Student: What is the target, and where does the binder sit on it?

Tutor: It is a DUF3558 domain-containing protein from Allobranchiibius, possibly just one domain of it. The site is mostly helical, with acidic residues around a patch of small and hydrophobic side chains.

Student: Here is the target sequence: MSMAPGQTMGATPPKKALMVCGGDVPTNIRDSLKLSATPKGTSKWADNLFTCTYALADGNLVLRVKQSTNDTTASAYFDSRKAAAAKASTLSGLASLGLPAYETAGGTASFVRDNLTLEVDATAMKPVVGVEKTTRKDFAYTVASFVLACWREH

And this is the starting minibinder, 67 residues long: MRKKLELLFKQIYREFSKNAKSEKIKRKLEEAYKKYLKILREKAKTRAEYMIAFAKFLREMERISSE

Here is the predicted structure of the unmutated complex.
Amino acid sequence: MSMAPGQTMGATPPKKALMVCGGDVPTNIRDSLKLSATPKGTSKWADNLFTCTYALADGNLVLRVKQSTNDTTASAYFDSRKAAAAKASTLSGLASLGLPAYETAGGTASFVRDNLTLEVDATAMKPVVGVEKTTRKDFAYTVASFVLACWREH
Amino acid sequence: MRKKLELLFKQIYREFSKNAKSEKIKRKLEEAYKKYLKILREKAKTRAEYMIAFAKFLREMERISSE
């Protein structure tokens, strides 16, 4: 009674996780870095974690979406990831909107929405990326904002 | 694209403004909202420019709310 059939974990990635590896997100990445072609992500689904890797000229960009069953497990997962991150800074504005969130100077940005924890990991990229010379910290936040826009529209 | 983003800008602004802790912060949020809405309406022309404006707008809302 506590879970509907479509809420069973582990079978397939949720639609919002798939969105980080297809549709508008890679197009927005292409446009923000002014790439000549839309990057293709390589994905993996295991242990309720969807991982999408974009092998970009400036280094690998990794987007991770962890699916949690409820608010408690989502909070626990987010807290453990934030604690493991090097010198995470809370994004208190997003947190005030009910989206627990952090970023790191090294180029990670993360938030929780609807029991999905997004991590945008640009730490393997060059410190400055793209034609516009964006720091990887700001780029990770920018990509996270692309995902937030997609998730709010769908 | 522009119309959808204008709606999203408005929704984000309203959420941040509702949660603002002072009238000073609310005024700063409104000033930033008007600034970025003008950029979206008058300067952004490509999909990339629209989405970059959104990312910058969101970052500014976050920054002001953390003051």

How should I read the results?

Tutor: Every structure and every effect on binding is computed from a model of the interface, not measured. The binder meets the target through helices 1 and 3. Each variant is compared with the parent, the best design so far.

Student: What happens with Glu15→Leu + Ala48→Asn + Glu62→Tyr?

Tutor: Predicted binding is much weaker. In the parent, Glu15 forms a salt bridge with target Arg152, Ala48 touches target Asp31, and Glu62 hydrogen-bonds to the backbone of target Gly93 and Leu94. The variant has no reliable placement, so no single edit can be blamed.

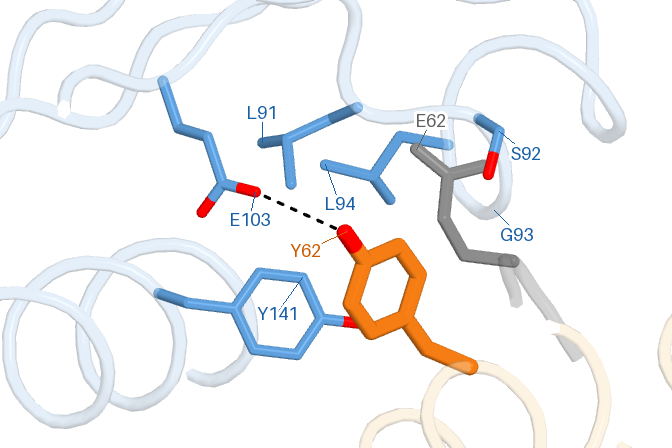
Glu62→Tyr near target Gly93 and Leu94, with the old side chain gray, the new one orange and target residues blue. The close-ups each come from a single predicted structure, whose polar contacts are dashed; the text counts only contacts that most of the models share.

Student: And Ala55→Gly, in helix 3?

Tutor: It is expected to reduce affinity sharply. The alanine rests against target Thr142, whereas glycine only grazes target Tyr141 and Ser145. Losing the methyl group probably loosens both the packing and the helix.

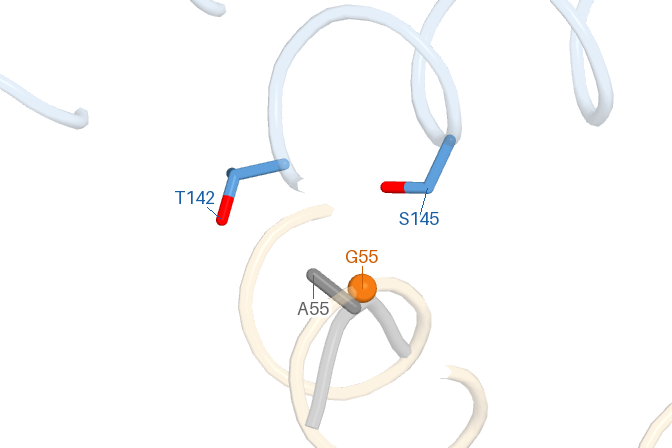
Ala55→Gly with target Thr142 and Ser145.

Student: What about Phe54→Thr?

Tutor: Predicted affinity falls steeply. The ring covers target Ser145 and Ala149, small residues that leave room for a large partner. Threonine makes no lasting contact and seems too short to fill that space.

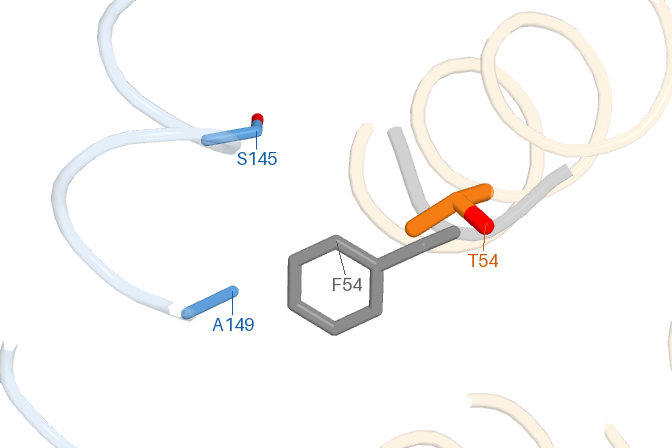
Phe54→Thr beside target Ser145 and Ala149.

Student: How does Leu58→Ile fare?

Tutor: It is predicted to impair binding severely. Leucine lies against target Tyr141 and Ser145; isoleucine trades Ser145 for Gly93, and the binder shifts, breaking the bridge from its Glu15 to target Arg152. The two side chains are isomers, so branching nearer the backbone is the likely problem.

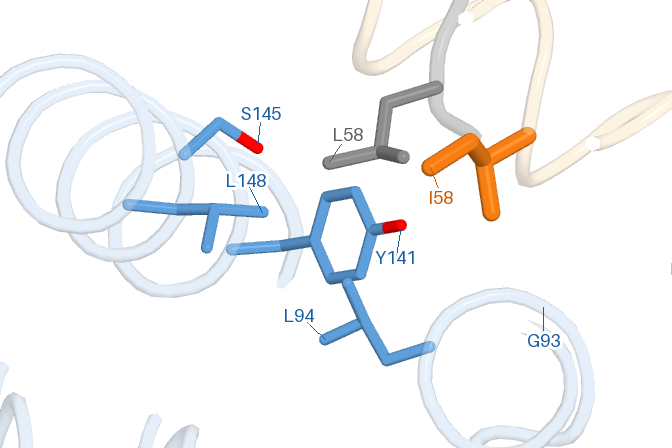
Leu58→Ile among target Gly93, Tyr141 and Ser145.

Student: What does Phe16→Leu + Asn19→Gly + Met51→Ala do?

Tutor: Predicted binding is stronger, and this becomes the parent. Position 16 moves from target Gly93 and Leu97 to Ser92 and Ser96. Position 19 loses its hydrogen bond to the target's Ser96 backbone, while position 51 leaves target Asn28 but keeps Phe146. The binder resettles, bringing its Met1 and Lys4 to target Glu153. Smaller side chains may permit a better fit, though their separate effects are unknown.

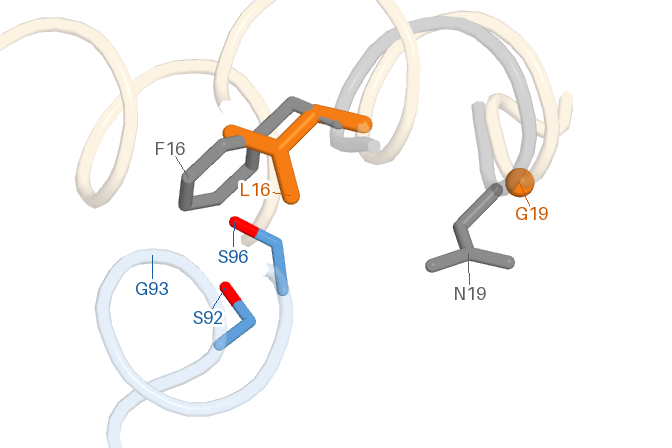
Phe16→Leu and Asn19→Gly near target Ser92, Gly93 and Ser96, with the old binder laid onto the new pose.

Student: How about Met1→Tyr + Arg59→Tyr + Ser66→Thr?

Tutor: Predicted affinity drops. Position 1 still touches target Glu153, and position 66 still only brushes target Ser92. Arg59, however, forms salt bridges with target Glu103 and Asp138, and tyrosine replaces these with a neutral hydrogen bond to Asp138. The lost charge is a plausible cause.

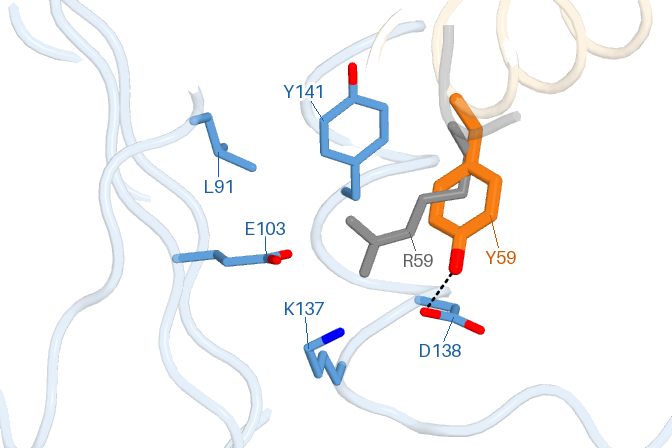
Arg59→Tyr with target Glu103, Asp138 and Tyr141.

Student: And Lys4→Arg, in helix 1?

Tutor: This is expected to reduce affinity. Both side chains touch target Glu153 and hydrogen-bond to its backbone. Binder Ala55 loses contact with target Phe146, but the contacts offer no clear explanation.

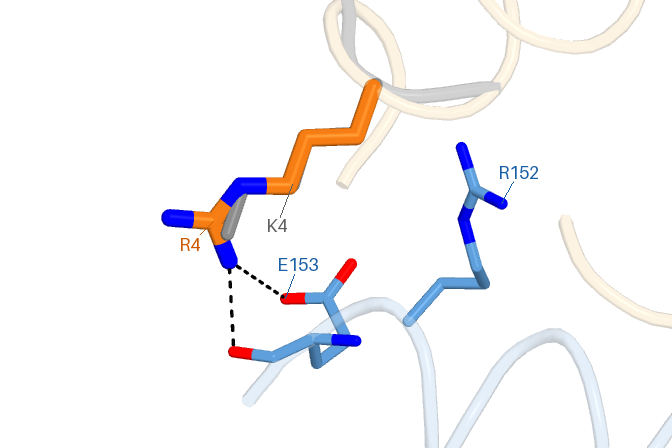
Lys4→Arg beside target Arg152 and Glu153.

Student: What comes of Ile12→Arg + Arg47→Tyr + Leu58→Tyr?

Tutor: Predicted binding is far weaker. Position 12 gives up hydrophobic contact with target Leu97, and position 47 loses its salt bridge to target Asp24. Position 58 leaves target Leu94 and Tyr141, lying against Ser92 and Gly93 as the binder shifts. Any of these losses could matter.

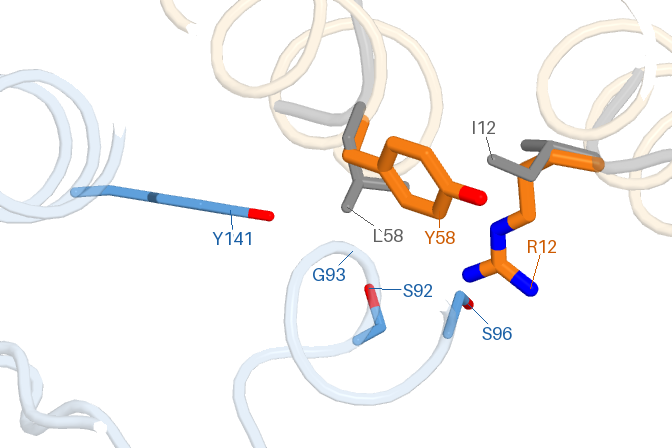
Leu58→Tyr and Ile12→Arg near target Ser92, Gly93 and Tyr141, with the old binder laid onto the new pose.

Student: What about Ala48→Ser?

Tutor: It is expected to enhance affinity, and it is carried forward. Alanine merely touches target Asp31; serine hydrogen-bonds to it and also reaches target Asn28. A small hydroxyl donor appears to suit this polar edge.

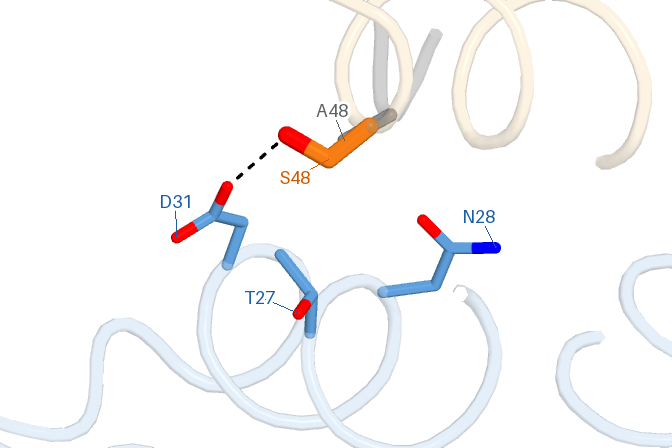
Ala48→Ser with target Asn28 and Asp31.

Student: How does Met1→Tyr + Gln11→Glu + Glu62→Asp compare?

Tutor: Predicted affinity falls. Tyr1 gains contact with target Glu153, and position 11 turns a hydrogen bond with target Arg152 into a salt bridge. But Asp62 loses the glutamate's hydrogen bond to the target's Leu94 backbone and its packing against Gly93. That shorter reach may outweigh the gains.

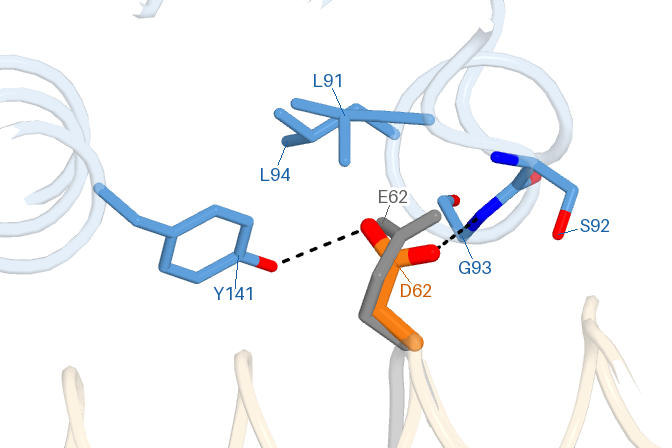
Glu62→Asp beside target Ser92, Gly93, Leu94 and Tyr141.

Student: And Ser48→Ala + Phe54→Tyr + Glu62→Asp?

Tutor: The combination is predicted to impair binding. Position 48 loses its hydrogen bond to target Asp31. Tyr54 gains one to the target's Ser145 backbone but leaves Leu148. Asp62 no longer bonds to the backbone of target Ser92 or Leu94. Aspartate again looks short, although undoing the serine could also explain the result.

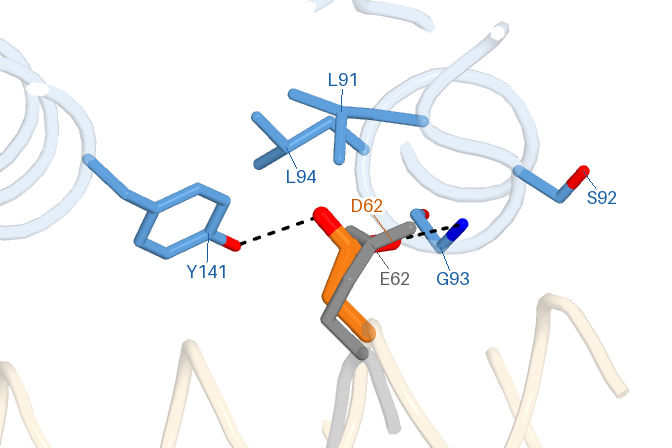
Glu62→Asp with target Leu91 through Leu94 and Tyr141.

Student: What happens with Glu15→Met + Ile52→Asn + Leu58→Phe?

Tutor: Predicted binding weakens greatly. Position 15 moves from target Leu97 to Ser96, and position 52 puts a polar amide where isoleucine meets target Phe146. Phe58 leaves target Ser145 and reaches Gly93, Leu97 and Leu148. Touching more residues need not mean fitting better, and the ring may crowd this spot, but it is not tested alone.

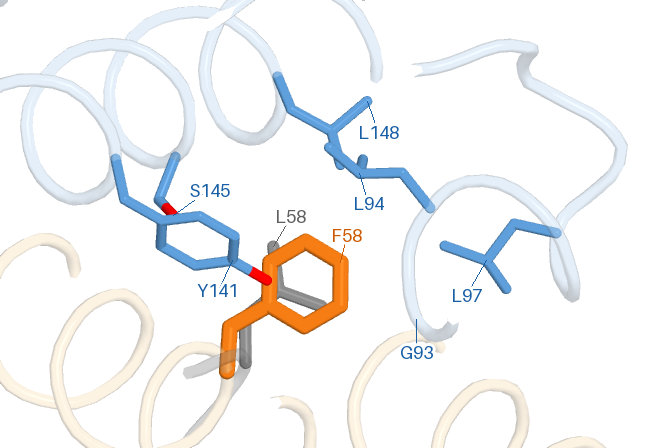
Leu58→Phe among target Leu94, Leu97, Tyr141 and Leu148.

Student: What about Leu16→Met + Ala55→Thr + Glu62→Arg?

Tutor: Predicted affinity plunges, and no dependable pose emerges. In the parent, Leu16 touches target Gly93, Ala55 fits against target Thr142 and Phe146, and Glu62 bonds to the target backbone from Ser92 to Leu94. Backbone NH groups suit a carboxylate, which arginine cannot imitate, and threonine may crowd position 55. Both are only suspects.

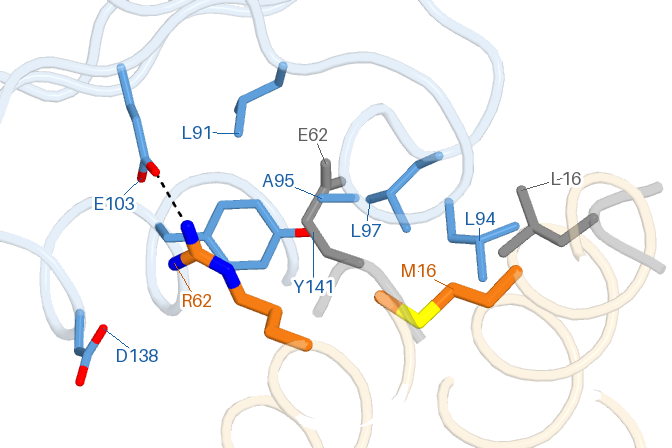
Glu62→Arg and Leu16→Met with target Leu91, Leu94, Leu97 and Tyr141.

Student: How does Lys4→Phe fare?

Tutor: Predicted affinity rises, making this the new parent. Lysine by now scarcely reaches target Glu153, whereas phenylalanine lies against both Arg152 and Glu153. A flat ring can cover the hydrocarbon portions of charged side chains, which may be the benefit here.

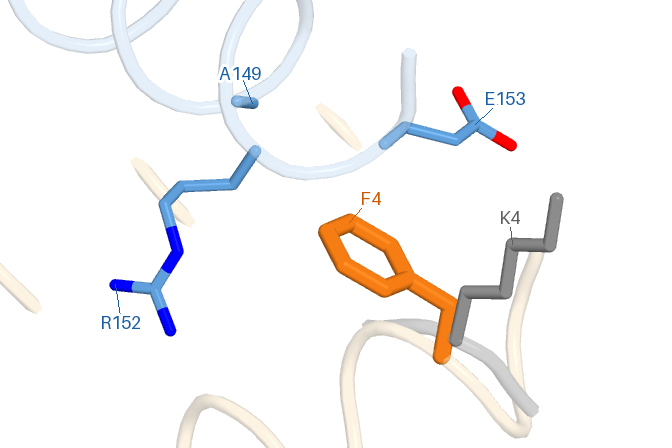
Lys4→Phe beside target Arg152 and Glu153.

Student: And Arg59→Lys?

Tutor: Predicted binding is essentially unchanged, so the parent stays. Lysine keeps the salt bridge to target Asp138 and the contact with Tyr141. It loses the bridge to target Glu103, but also the close approach to positively charged Lys137, and these effects may cancel.

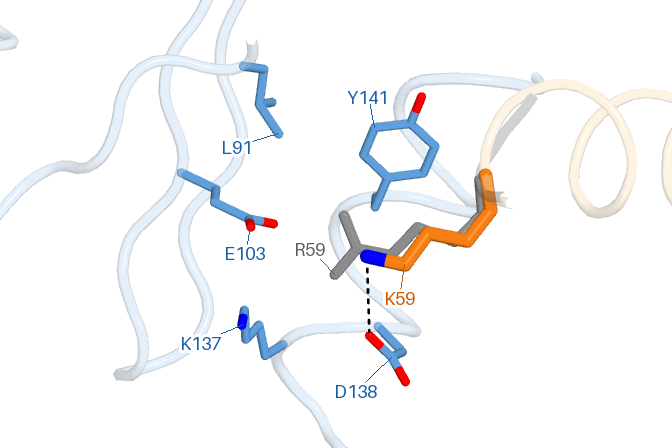
Arg59→Lys with target Glu103, Lys137, Asp138 and Tyr141.

Student: What does Ala55→Tyr do?

Tutor: It is expected to reduce affinity greatly. Tyrosine hydrogen-bonds to target Asp138 and touches Tyr141 and Thr142, but loses alanine's contact with Phe146. Helix 1 contacts change too, with binder Gln11 losing its bond to target Arg152. Taken with the glycine result, this suggests a space sized for a methyl group.

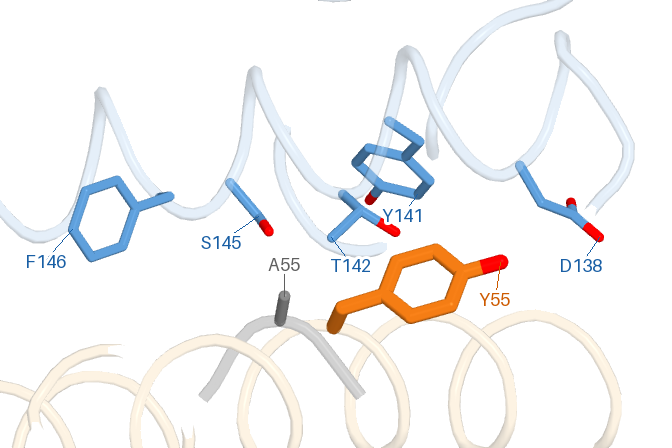
Ala55→Tyr among target Asp138, Tyr141, Thr142 and Phe146.

Student: What about Met1→Ser, at the binder's tip?

Tutor: Predicted affinity holds about level, and the edit is not kept. Methionine hardly touches target Glu153. Serine hydrogen-bonds to it through its own backbone, while binder Arg47 loses its bridge to that same glutamate, perhaps an even trade.

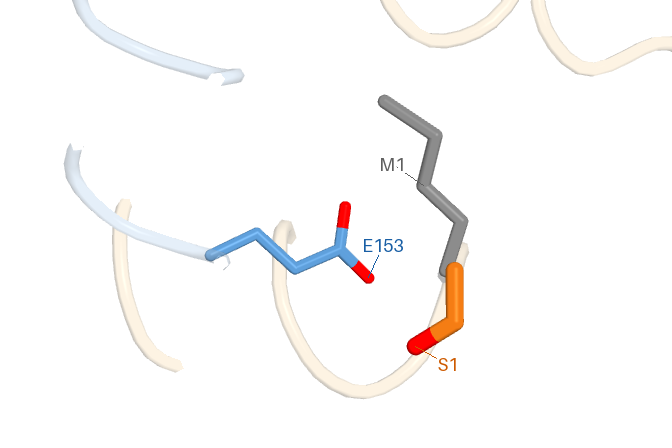
Met1→Ser beside target Glu153.

Student: And Phe54→Tyr by itself?

Tutor: Predicted binding is weaker. The ring still covers target Ser145 and Ala149, and the hydroxyl bonds to the Ser145 backbone. However, binder Leu8 leaves target Arg152, and binder Leu58 leaves target Leu94. Accommodating the hydroxyl may disturb the surrounding packing.

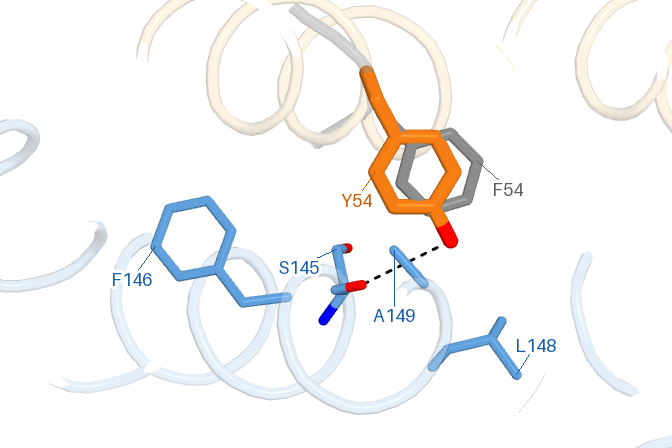
Phe54→Tyr with target Ser145, Leu148 and Ala149.

Student: Which design is best overall?

Tutor: The one carrying Lys4→Phe + Phe16→Leu + Asn19→Gly + Ala48→Ser + Met51→Ala. Its predicted binding is far stronger than the starting design's, and its interface is modelled with confidence.

Its sequence is: MRKFLELLFKQIYRELSKGAKSEKIKRKLEEAYKKYLKILREKAKTRSEYAIAFAKFLREMERISSE

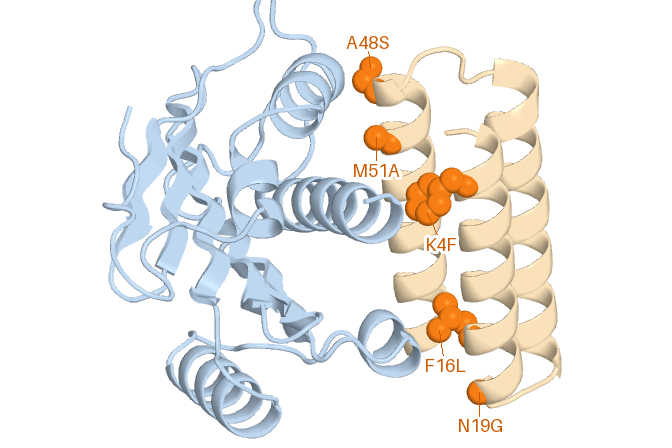
The whole final complex, with the target pale blue, the binder pale orange and side chains that differ from the start as orange spheres.

Student: So what does this target want from a binder?

Tutor: The predictions favor a closely fitted helix 3, with Phe54 over target Ser145 and Ala149, Ala55 against target Thr142 and Phe146, and Leu58 beside target Tyr141. Around that core, they favor a small hydrogen-bond donor at 48 for target Asp31 and arginine or lysine at 59 for target Asp138. Glutamate at 62 seems suited to the target backbone from Ser92 to Leu94, though it is only changed alongside other edits.

On helix 1, they favor phenylalanine at 4 against target Arg152 and Glu153, and the best design keeps hydrophobic Ile12 and Leu16 on target Leu97. They argue against threonine or tyrosine at 54, glycine or bulk at 55, isoleucine at 58, and trading snug packing for an extra hydrogen bond.